# Mutations in a minibinder against a Catellatospora coxensis crystallin domain protein

The target was the Streptomyces killer toxin-like beta/gamma crystallin domain-containing protein from Catellatospora coxensis.

Target sequence: MGRRTSWYRSLRMTGVALAAAAVAATVVPAPAHATYVVHCETKASQIHATAGSWCFAGTGSIPVNIPQTSLVLAGDRNLLVEFSDGSSVKVNAWAIRSVCVQIFNSCVPRNTVRITRS

Starting binder sequence: SEEEKFNQLVYRVLAKGSEADFRELVETAKSPEQKALALFVLSRLSNSPSARELLREALEKFPDFSETFESEDEREYFDSAVRSGIKALLAQ

This is the structural model for those sequences.
């Protein structure tokens, strides 16, 4: 049976109507242009940390866990980077922000917990 | 702009830099901020003999960042701590 509405067939069961409505109400389309991890390339957003580098494409917000972030490159979109201590930096497209060099002239890496490409 | 051109070079070096790109990074850095960033980027890539040699050249070429920062405490920290850390890295 290829019809996706056949759950109602003779199964009588009065509670089924509520379950079907709940399923329809909870079907939320995935964002068409979500931010996602990619191989590092010049136009990607780049987060450089002690353990390695992470690169991102698309648009929108993604939660991450990147300890000891030291350098942020926005790439071809504006980038908002949020850290675990509640601070954040905004980096315009094609700009660079160094967490180590700019903050108190010390290399105090931050833990990145969310990025937003726009 | 010249700032955008320098930033694009940093992007290229960090993504897939060649020895020529590393050398161009050192030669193109003009402002104190660009020089500090060049040293930082090269220190991240100092695991190859050619990158280590370019880092030594850059450290000698950029002897003074006295105009890099608005705060004297920040200038002293960078000149004493960051440069010393780079020198220790190169000694390994």
């Amino acid at each position: 049976m290829g019809r996706r509405t056949s759950w109602y067939r003779s199964l009588r069961m009065t509670g089924v109507a509520l379950a079907a409505a709940a399923v329809a109400a909870t079907v939320v389309p995935a964002p068409a242009h979500a931010t996602y991890v990619v191989h590092c390339e010049t136009k990607a957003s780049q987060i450089h940390a002690t353990a390695g580098s992470w690169c991102f494409a698309g648009t929108g917000s993604i939660p991450v866990n990147i300890p000891q972030t030291s350098l942020v490159l926005a790439g071809d979109r504006n980038l908002l980077v949020e850290f675990s201590d509640g601070s954040s930096v905004k980096v315009n497209a094609w700009a660079i922000r160094s967490v180590c060099v700019q903050i108190f002239n010390s290399c105090v890496p931050r833990n990145t917990v969310r990025i937003t490409r726009s | 702009s010249e700032e955008e051109k320098f930033n694009q070079l940093v992007y290229r070096v960090l993504a897939k830099g060649s020895e020529a790109d590393f050398r161009e990074l050192v030669e193109t850095a003009k402002s104190p901020e660009q020089k500090a960033l060049a040293l930082f980027v090269l220190s991240r890539l100092s695991n190859s003999p050619s990158a280590r040699e370019l880092l030594r050249e850059a450290l000698e070429k950029f002897p003074d960042f006295s105009e890099t920062f608005e705060s004297e405490d920040e200038r002293e920290y960078f000149d004493s701590a960051v440069r010393s850390g780079i020198k220790a890295l190169l000694a390994q």

All structures were computer models, and every effect on binding was predicted from them rather than measured.

## N7Q + F78Y

After N7Q + F78Y, the binder was predicted to hold the target more loosely than its parent, the starting design. In the parent, N7 in helix 1 hydrogen-bonded to the backbone of target W94 and lay against target I96, while F78 in helix 5 made no lasting contact. The variant could not be placed reliably on the target. The longer glutamine may have overshot the backbone partner, although the two mutations were not separated.

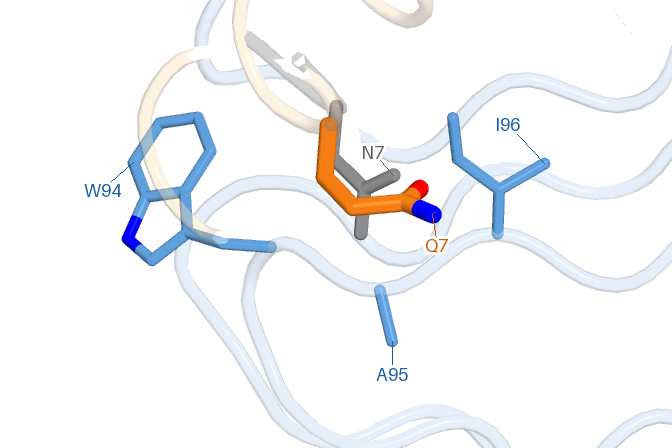
N7Q laid onto the parent's pose near target W94, A95 and I96, with the old side chain gray, the new one orange and target residues blue. These views use one predicted model apiece and draw its polar contacts as dashes; the text goes by what most predictions agree on, which may be fewer bonds.

## D73E + F78L

Against the target, the D73E + F78L variant was predicted to perform on par with the parent, which was retained. Neither helix 5 position engaged the target steadily before or after, and the loss of a contact between binder F40 and target V101 carried no evident cost.

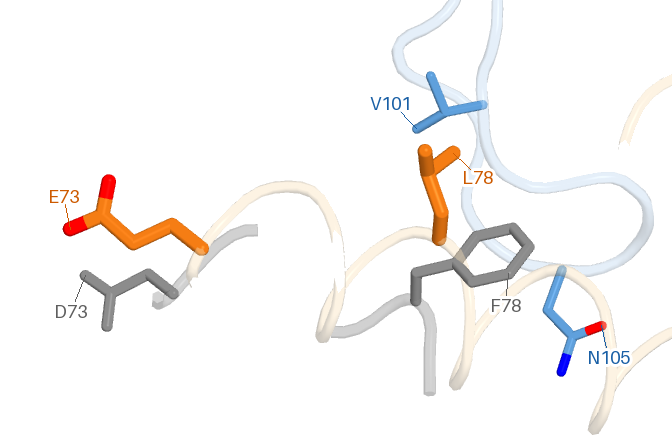
D73E and F78L with target V101 and N105.

## Y11D + Y77L

Predicted binding under Y11D + Y77L was impaired, and no dependable pose emerged. The parent's Y11, in helix 1, nestled among target T42, L73, G75, W94 and I96 and hydrogen-bonded to the backbone of A74, G75 and A95. Binder Y77 only grazed target S106 and C107. The likelier cause was therefore the exchange of a well-enclosed ring for a short, charged aspartate.

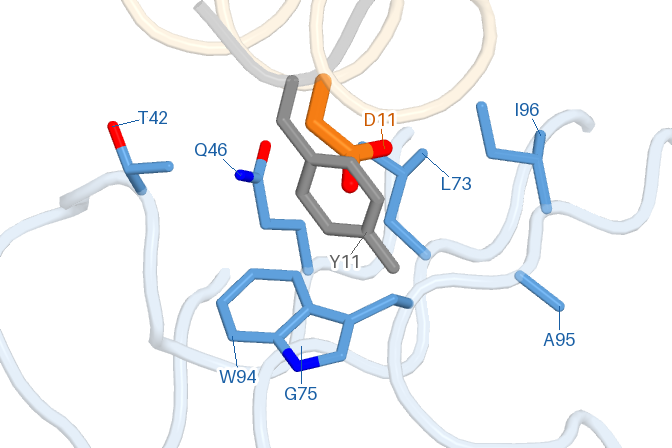
Y11D laid onto the parent's pose, with target L73, G75, W94 and I96.

## Y11K + E74I

Bearing Y11K + E74I, the binder was expected to bind less strongly and again lacked a reliable pose. Lysine has the length to enter the site that Y11 filled, but it has no flat ring and would bring a charge among largely nonpolar groups. Binder E74, in helix 5, had rested against target N105, so its replacement may also have mattered.

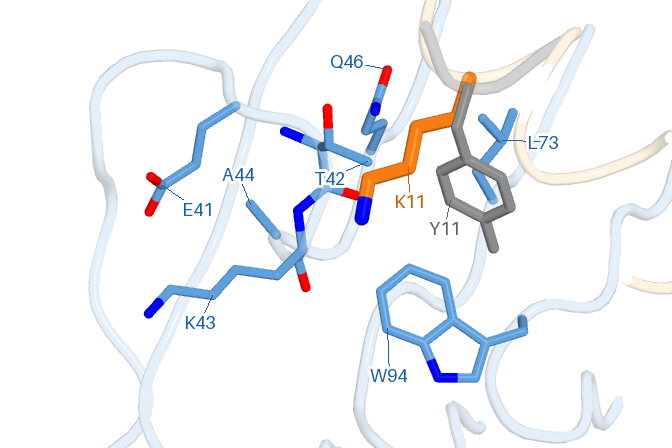
Y11K laid onto the parent's pose, with target T42, Q46, L73 and W94.

## F40E + Y77H

After F40E + Y77H, the modelled binder held the target far more tightly, and this variant became the parent. Binder F40, in helix 3, had lain against target L71 and V101, and Y77 had been marginal. Both new side chains hydrogen-bonded to target S98, a strand residue whose hydroxyl suits polar partners. The pose also shifted, bringing binder R44 against target H48 and binder E76 against target Q102, while binder R83 bonded to the backbone of target N105. The gain may have reflected this reseating as much as either side chain.

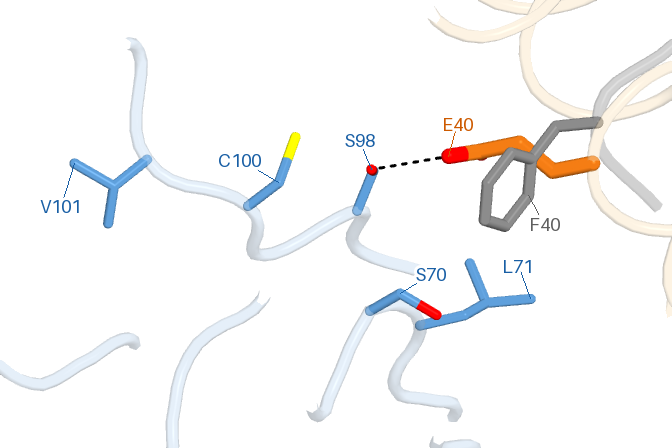
F40E with target L71, S98 and V101.

## Q8K + R44I

The Q8K + R44I variant was predicted to outperform the parent and replaced it. In helix 1, Q8 had made no stable contact, whereas K8 lay against target W94, whose ring offers a good surface for lysine's aliphatic stem. In helix 3, I44 gave up the arginine's bond to the backbone of target A49 but kept target H48 and added L71, a natural partner for a branched hydrocarbon.

The pose moved again. Binder N7 regained its bond to target W94, and binder A15 met target E41 and T42, while the links from binder Y11, E76 and H77 to target T42, Q102 and S98, respectively, lapsed. Added nonpolar contact from either mutation could have explained the gain.

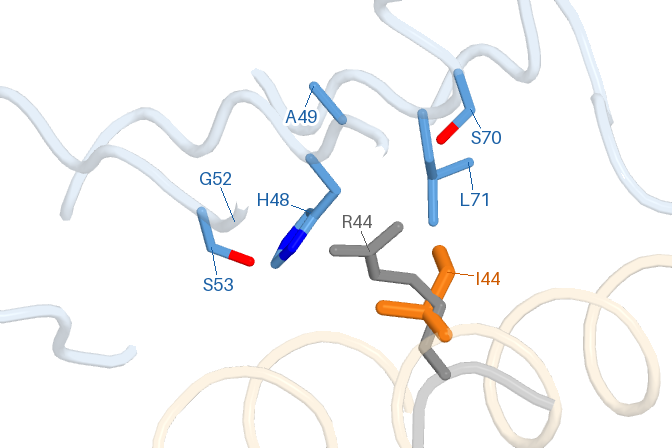
R44I with target H48, A49 and L71.

## Y11R + L14Q

Computed binding under Y11R + L14Q was severely impaired, with no credible pose. The mutations removed both the Y11 ring and the contact of its helix 1 neighbor, L14, with target H48 and L73. Charged and polar replacements probably suited the surface around target L73 poorly.

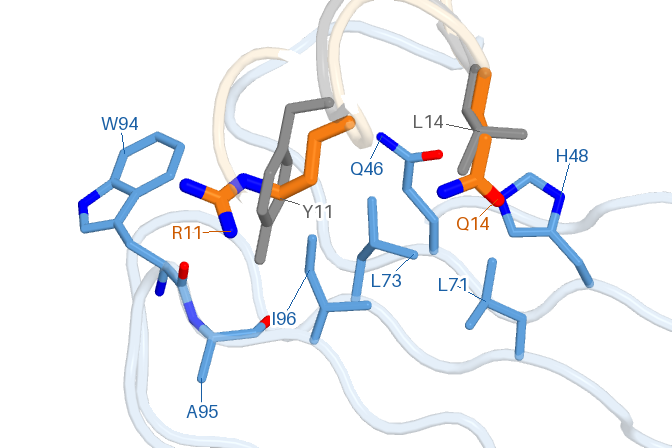
Y11R and L14Q laid onto the parent's pose, with target H48, L73, W94 and I96.

## S43W + V82Y

Bearing S43W + V82Y, the binder was predicted to bind less strongly. In helix 3, W43 reached only target I103, as serine already had. In helix 5, Y82 lost the valine's contact with target F104 and merely brushed I103. Binder A36 picked up target F104, but binder N7 lost its backbone bond to target W94. The added bulk apparently disturbed the fit.

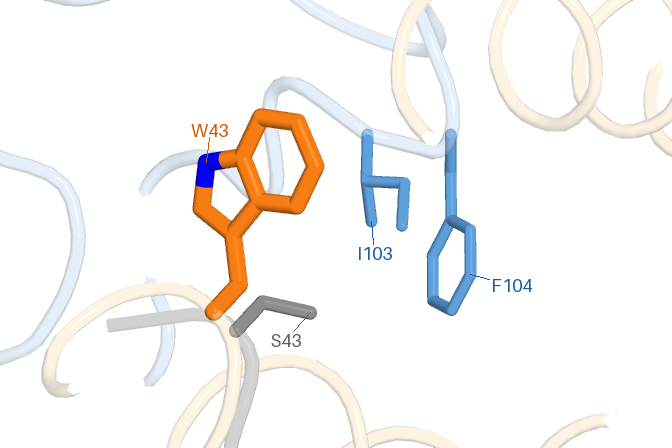
S43W with target I103 and F104.

## V10M + V82M

After V10M + V82M, the binder's predicted hold was far looser than the parent's. M10, in helix 1, still touched target I96 as valine had, but M82 lost target F104. Binder L37 also came away from target I96, and binder S43 from target I103. The longer methionines may have crowded out neighboring contacts, although neither was tested alone.

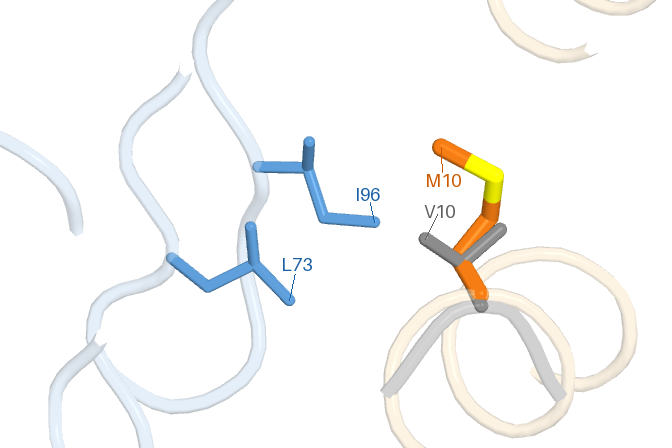
V10M with target L73 and I96.

## L14Q + L37V

Against the target, the L14Q + L37V variant performed far worse than the parent in the predictions. Binder Q14 still lay against target H48 and L73, but placed a polar amide where leucine had been. In helix 3, the shorter V37 no longer reached target I96. Both changes plausibly weakened the hydrophobic center of the interface.

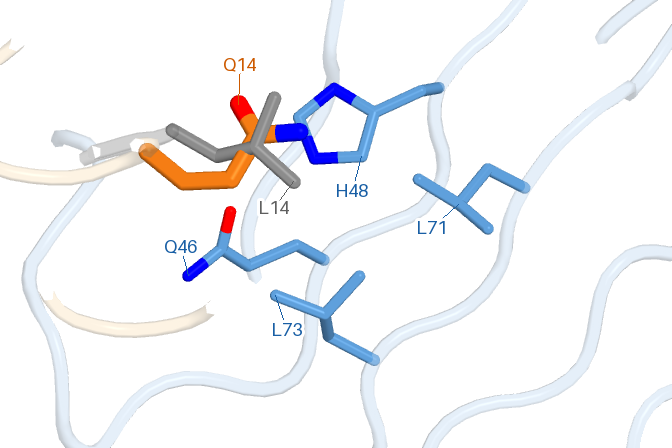
L14Q with target Q46, H48, L71 and L73.

## L14Y + E40M

Predicted binding under L14Y + E40M was greatly impaired, and the model found no trustworthy placement. Tyrosine may have been too large for the space L14 occupied beside target H48 and L73. In this parent, binder E40 lay along target L71 and V101 while bonding to S98, and methionine would be a poor substitute in that hydrogen bond.

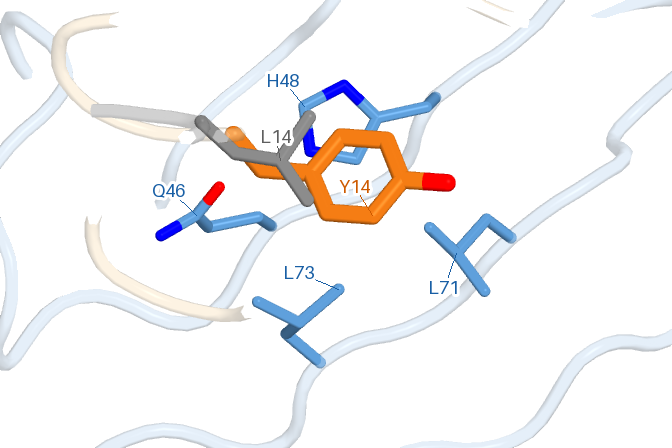
L14Y laid onto the parent's pose, with target Q46, H48, L71 and L73.

## A15S + E40K

Bearing A15S + E40K, the binder was expected to bind less strongly. In helix 1, S15 added a hydrogen bond to target T42 but lost the alanine's contact with target E41. Binder K40 kept all the glutamate's partners, including target S98. Elsewhere, binder S43 and A81 parted from target I103 and F104, respectively. These losses or the charge reversal may have been responsible, but the contacts did not settle it.

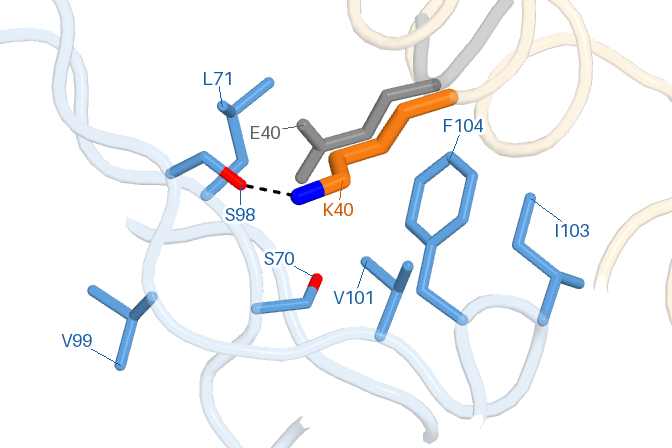
E40K with target L71, S98 and V101.

## Y11H + G85A

After Y11H + G85A, the binder was predicted to hold the target more tightly, and the variant became the parent. Binder H11 kept the tyrosine's contacts with target L73, W94 and I96 and its bond to the G75 backbone. It gave up the bonds to target A74 and A95 but formed a backbone-mediated one with Q46. In helix 5, G85 had only skimmed target I103, and A85 made no steady contact, though alanine generally stabilizes helices.

Binder E4, A15 and H77 gained contacts with target W94, C40 and S98, respectively, while a few others faded, including binder E40 with target V101. The smaller ring may have let helix 1 settle more favorably.

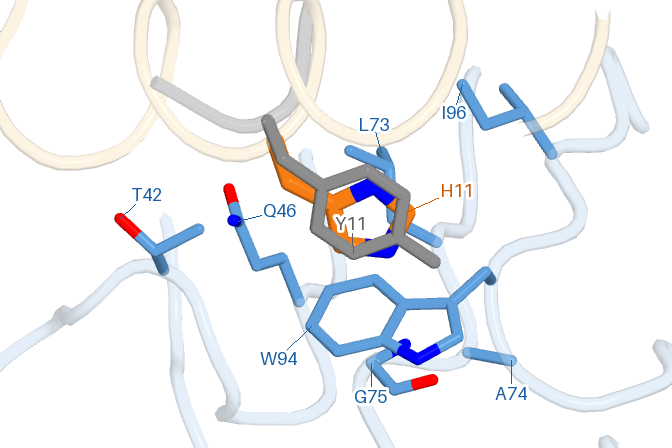
Y11H with target Q46, L73, G75, W94 and I96.

## E70K + E76Q

The E70K + E76Q variant matched the parent in predicted performance and was not carried forward. Binder position 70, in a loop, stayed clear of the target, and Q76 in helix 5 gained only a glancing touch on target Q102. Charge at these peripheral sites seemed to matter little.

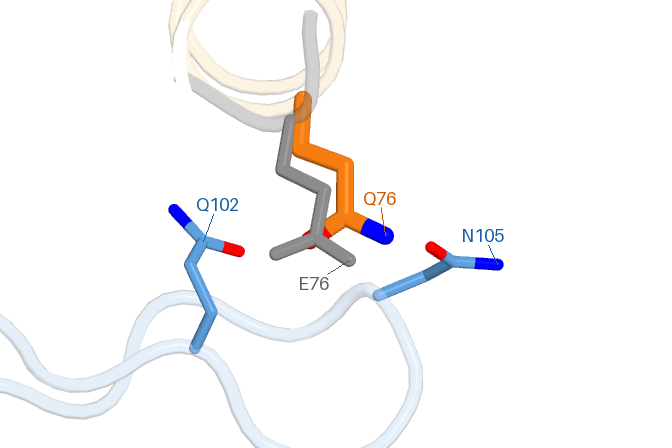
E76Q with target Q102 and N105.

## H11I + S80T

Modelled binding under H11I + S80T was sharply impaired. Binder I11 touched target T42, L73 and W94 but lost I96 and the bonds to Q46 and G75. In helix 5, T80 traded the serine's hydrogen bond to target Q102 for contact with C107. Binder E4 and K8 also left target W94, and binder A15 left target C40. Hydrophobic contact apparently could not replace the lost polar interactions at one or both positions.

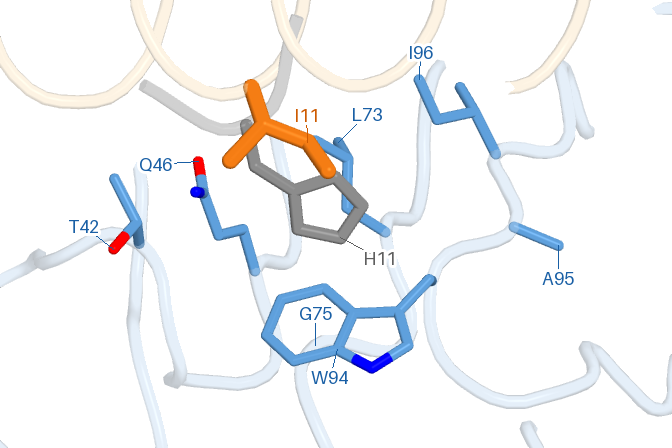
H11I with target T42, Q46, L73, G75, W94 and I96.

## H11Y + R83N

Bearing H11Y + R83N, the binder was predicted to bind less strongly. Binder Y11 recovered its original contacts but lost the bond to target Q46, and binder E4, K8 and A15 again lost their holds on target W94 and C40. In helix 5, N83 preserved the arginine's contact and backbone bond with target N105. This pointed to the tyrosine as the cause, even though it touched more of the target than histidine did.

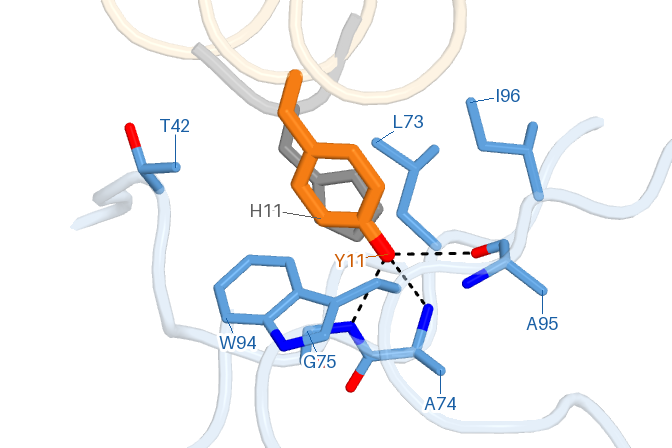
H11Y with target L73, A74, G75, W94, A95 and I96.

## N7L + R12F

After N7L + R12F, the predicted hold was about as tight as that of the parent, which was kept. Binder L7 lost the backbone bond to target W94 but lay against both W94 and I96, so nonpolar contact may have compensated. Binder F12, also in helix 1, only skirted target T42, as arginine had.

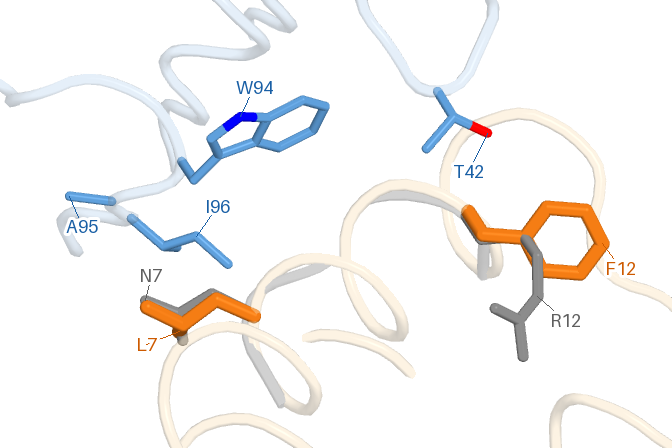
N7L and R12F with target T42, W94, A95 and I96.

## S71D + R83N

Against the target, the S71D + R83N variant was predicted to perform on par with the parent and was not adopted. Binder loop position 71 remained out of contact. Binder N83 kept the bond to the backbone of target N105, exchanging its packing there for a hydrogen bond to target S106. This tolerance supported the inference that H11Y had caused the earlier decline.

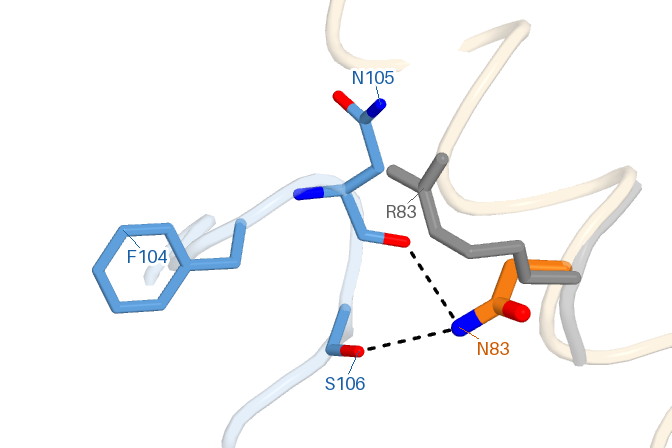
R83N with target F104, N105 and S106.

## Q8K + Y11H + F40E + R44I + Y77H + G85A

The best design carried these six mutations. It was predicted to bind far better than the starting design, and its interface was modelled with confidence.

Final binder sequence: SEEEKFNKLVHRVLAKGSEADFRELVETAKSPEQKALALEVLSILSNSPSARELLREALEKFPDFSETFESEDEREHFDSAVRSAIKALLAQ

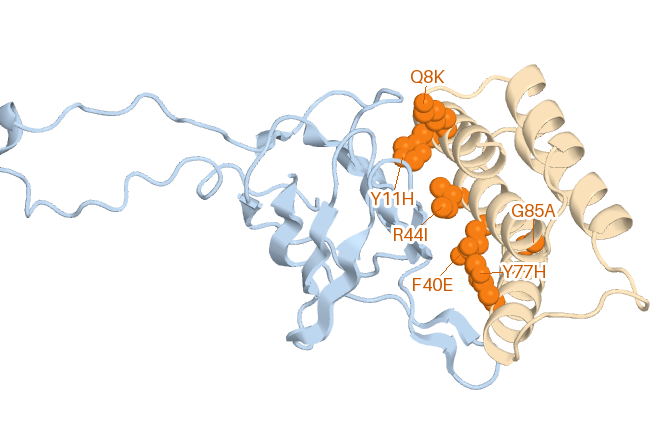
The final complex, with the target pale blue, the binder pale orange and side chains that differ from the start as orange spheres.

## What the target favors

The predictions favored aliphatic side chains on the target strands bearing H48, L71, L73 and I96, supplied by binder V10, L14, L37 and I44. Binder position 11 did best with a ring that could both pack and hydrogen-bond to the target backbone, with histidine apparently ahead of tyrosine. Binder E4 and K8 lay against target W94, position 7 accepted asparagine or leucine, and the small A15 fitted beside target C40 and E41.

Polar residues were favored along the other side: binder E40 and H77 at target S98, binder S80 at target Q102, and arginine or asparagine at binder position 83 to bond with the backbone of target N105.

The predictions disfavored variants with charged or purely aliphatic residues at binder position 11, glutamine or tyrosine at 14, a shorter side chain at 37, methionine or lysine at 40, or added bulk at 10, 43 and 82. Because mutations came in pairs, these single-position preferences remained inferences.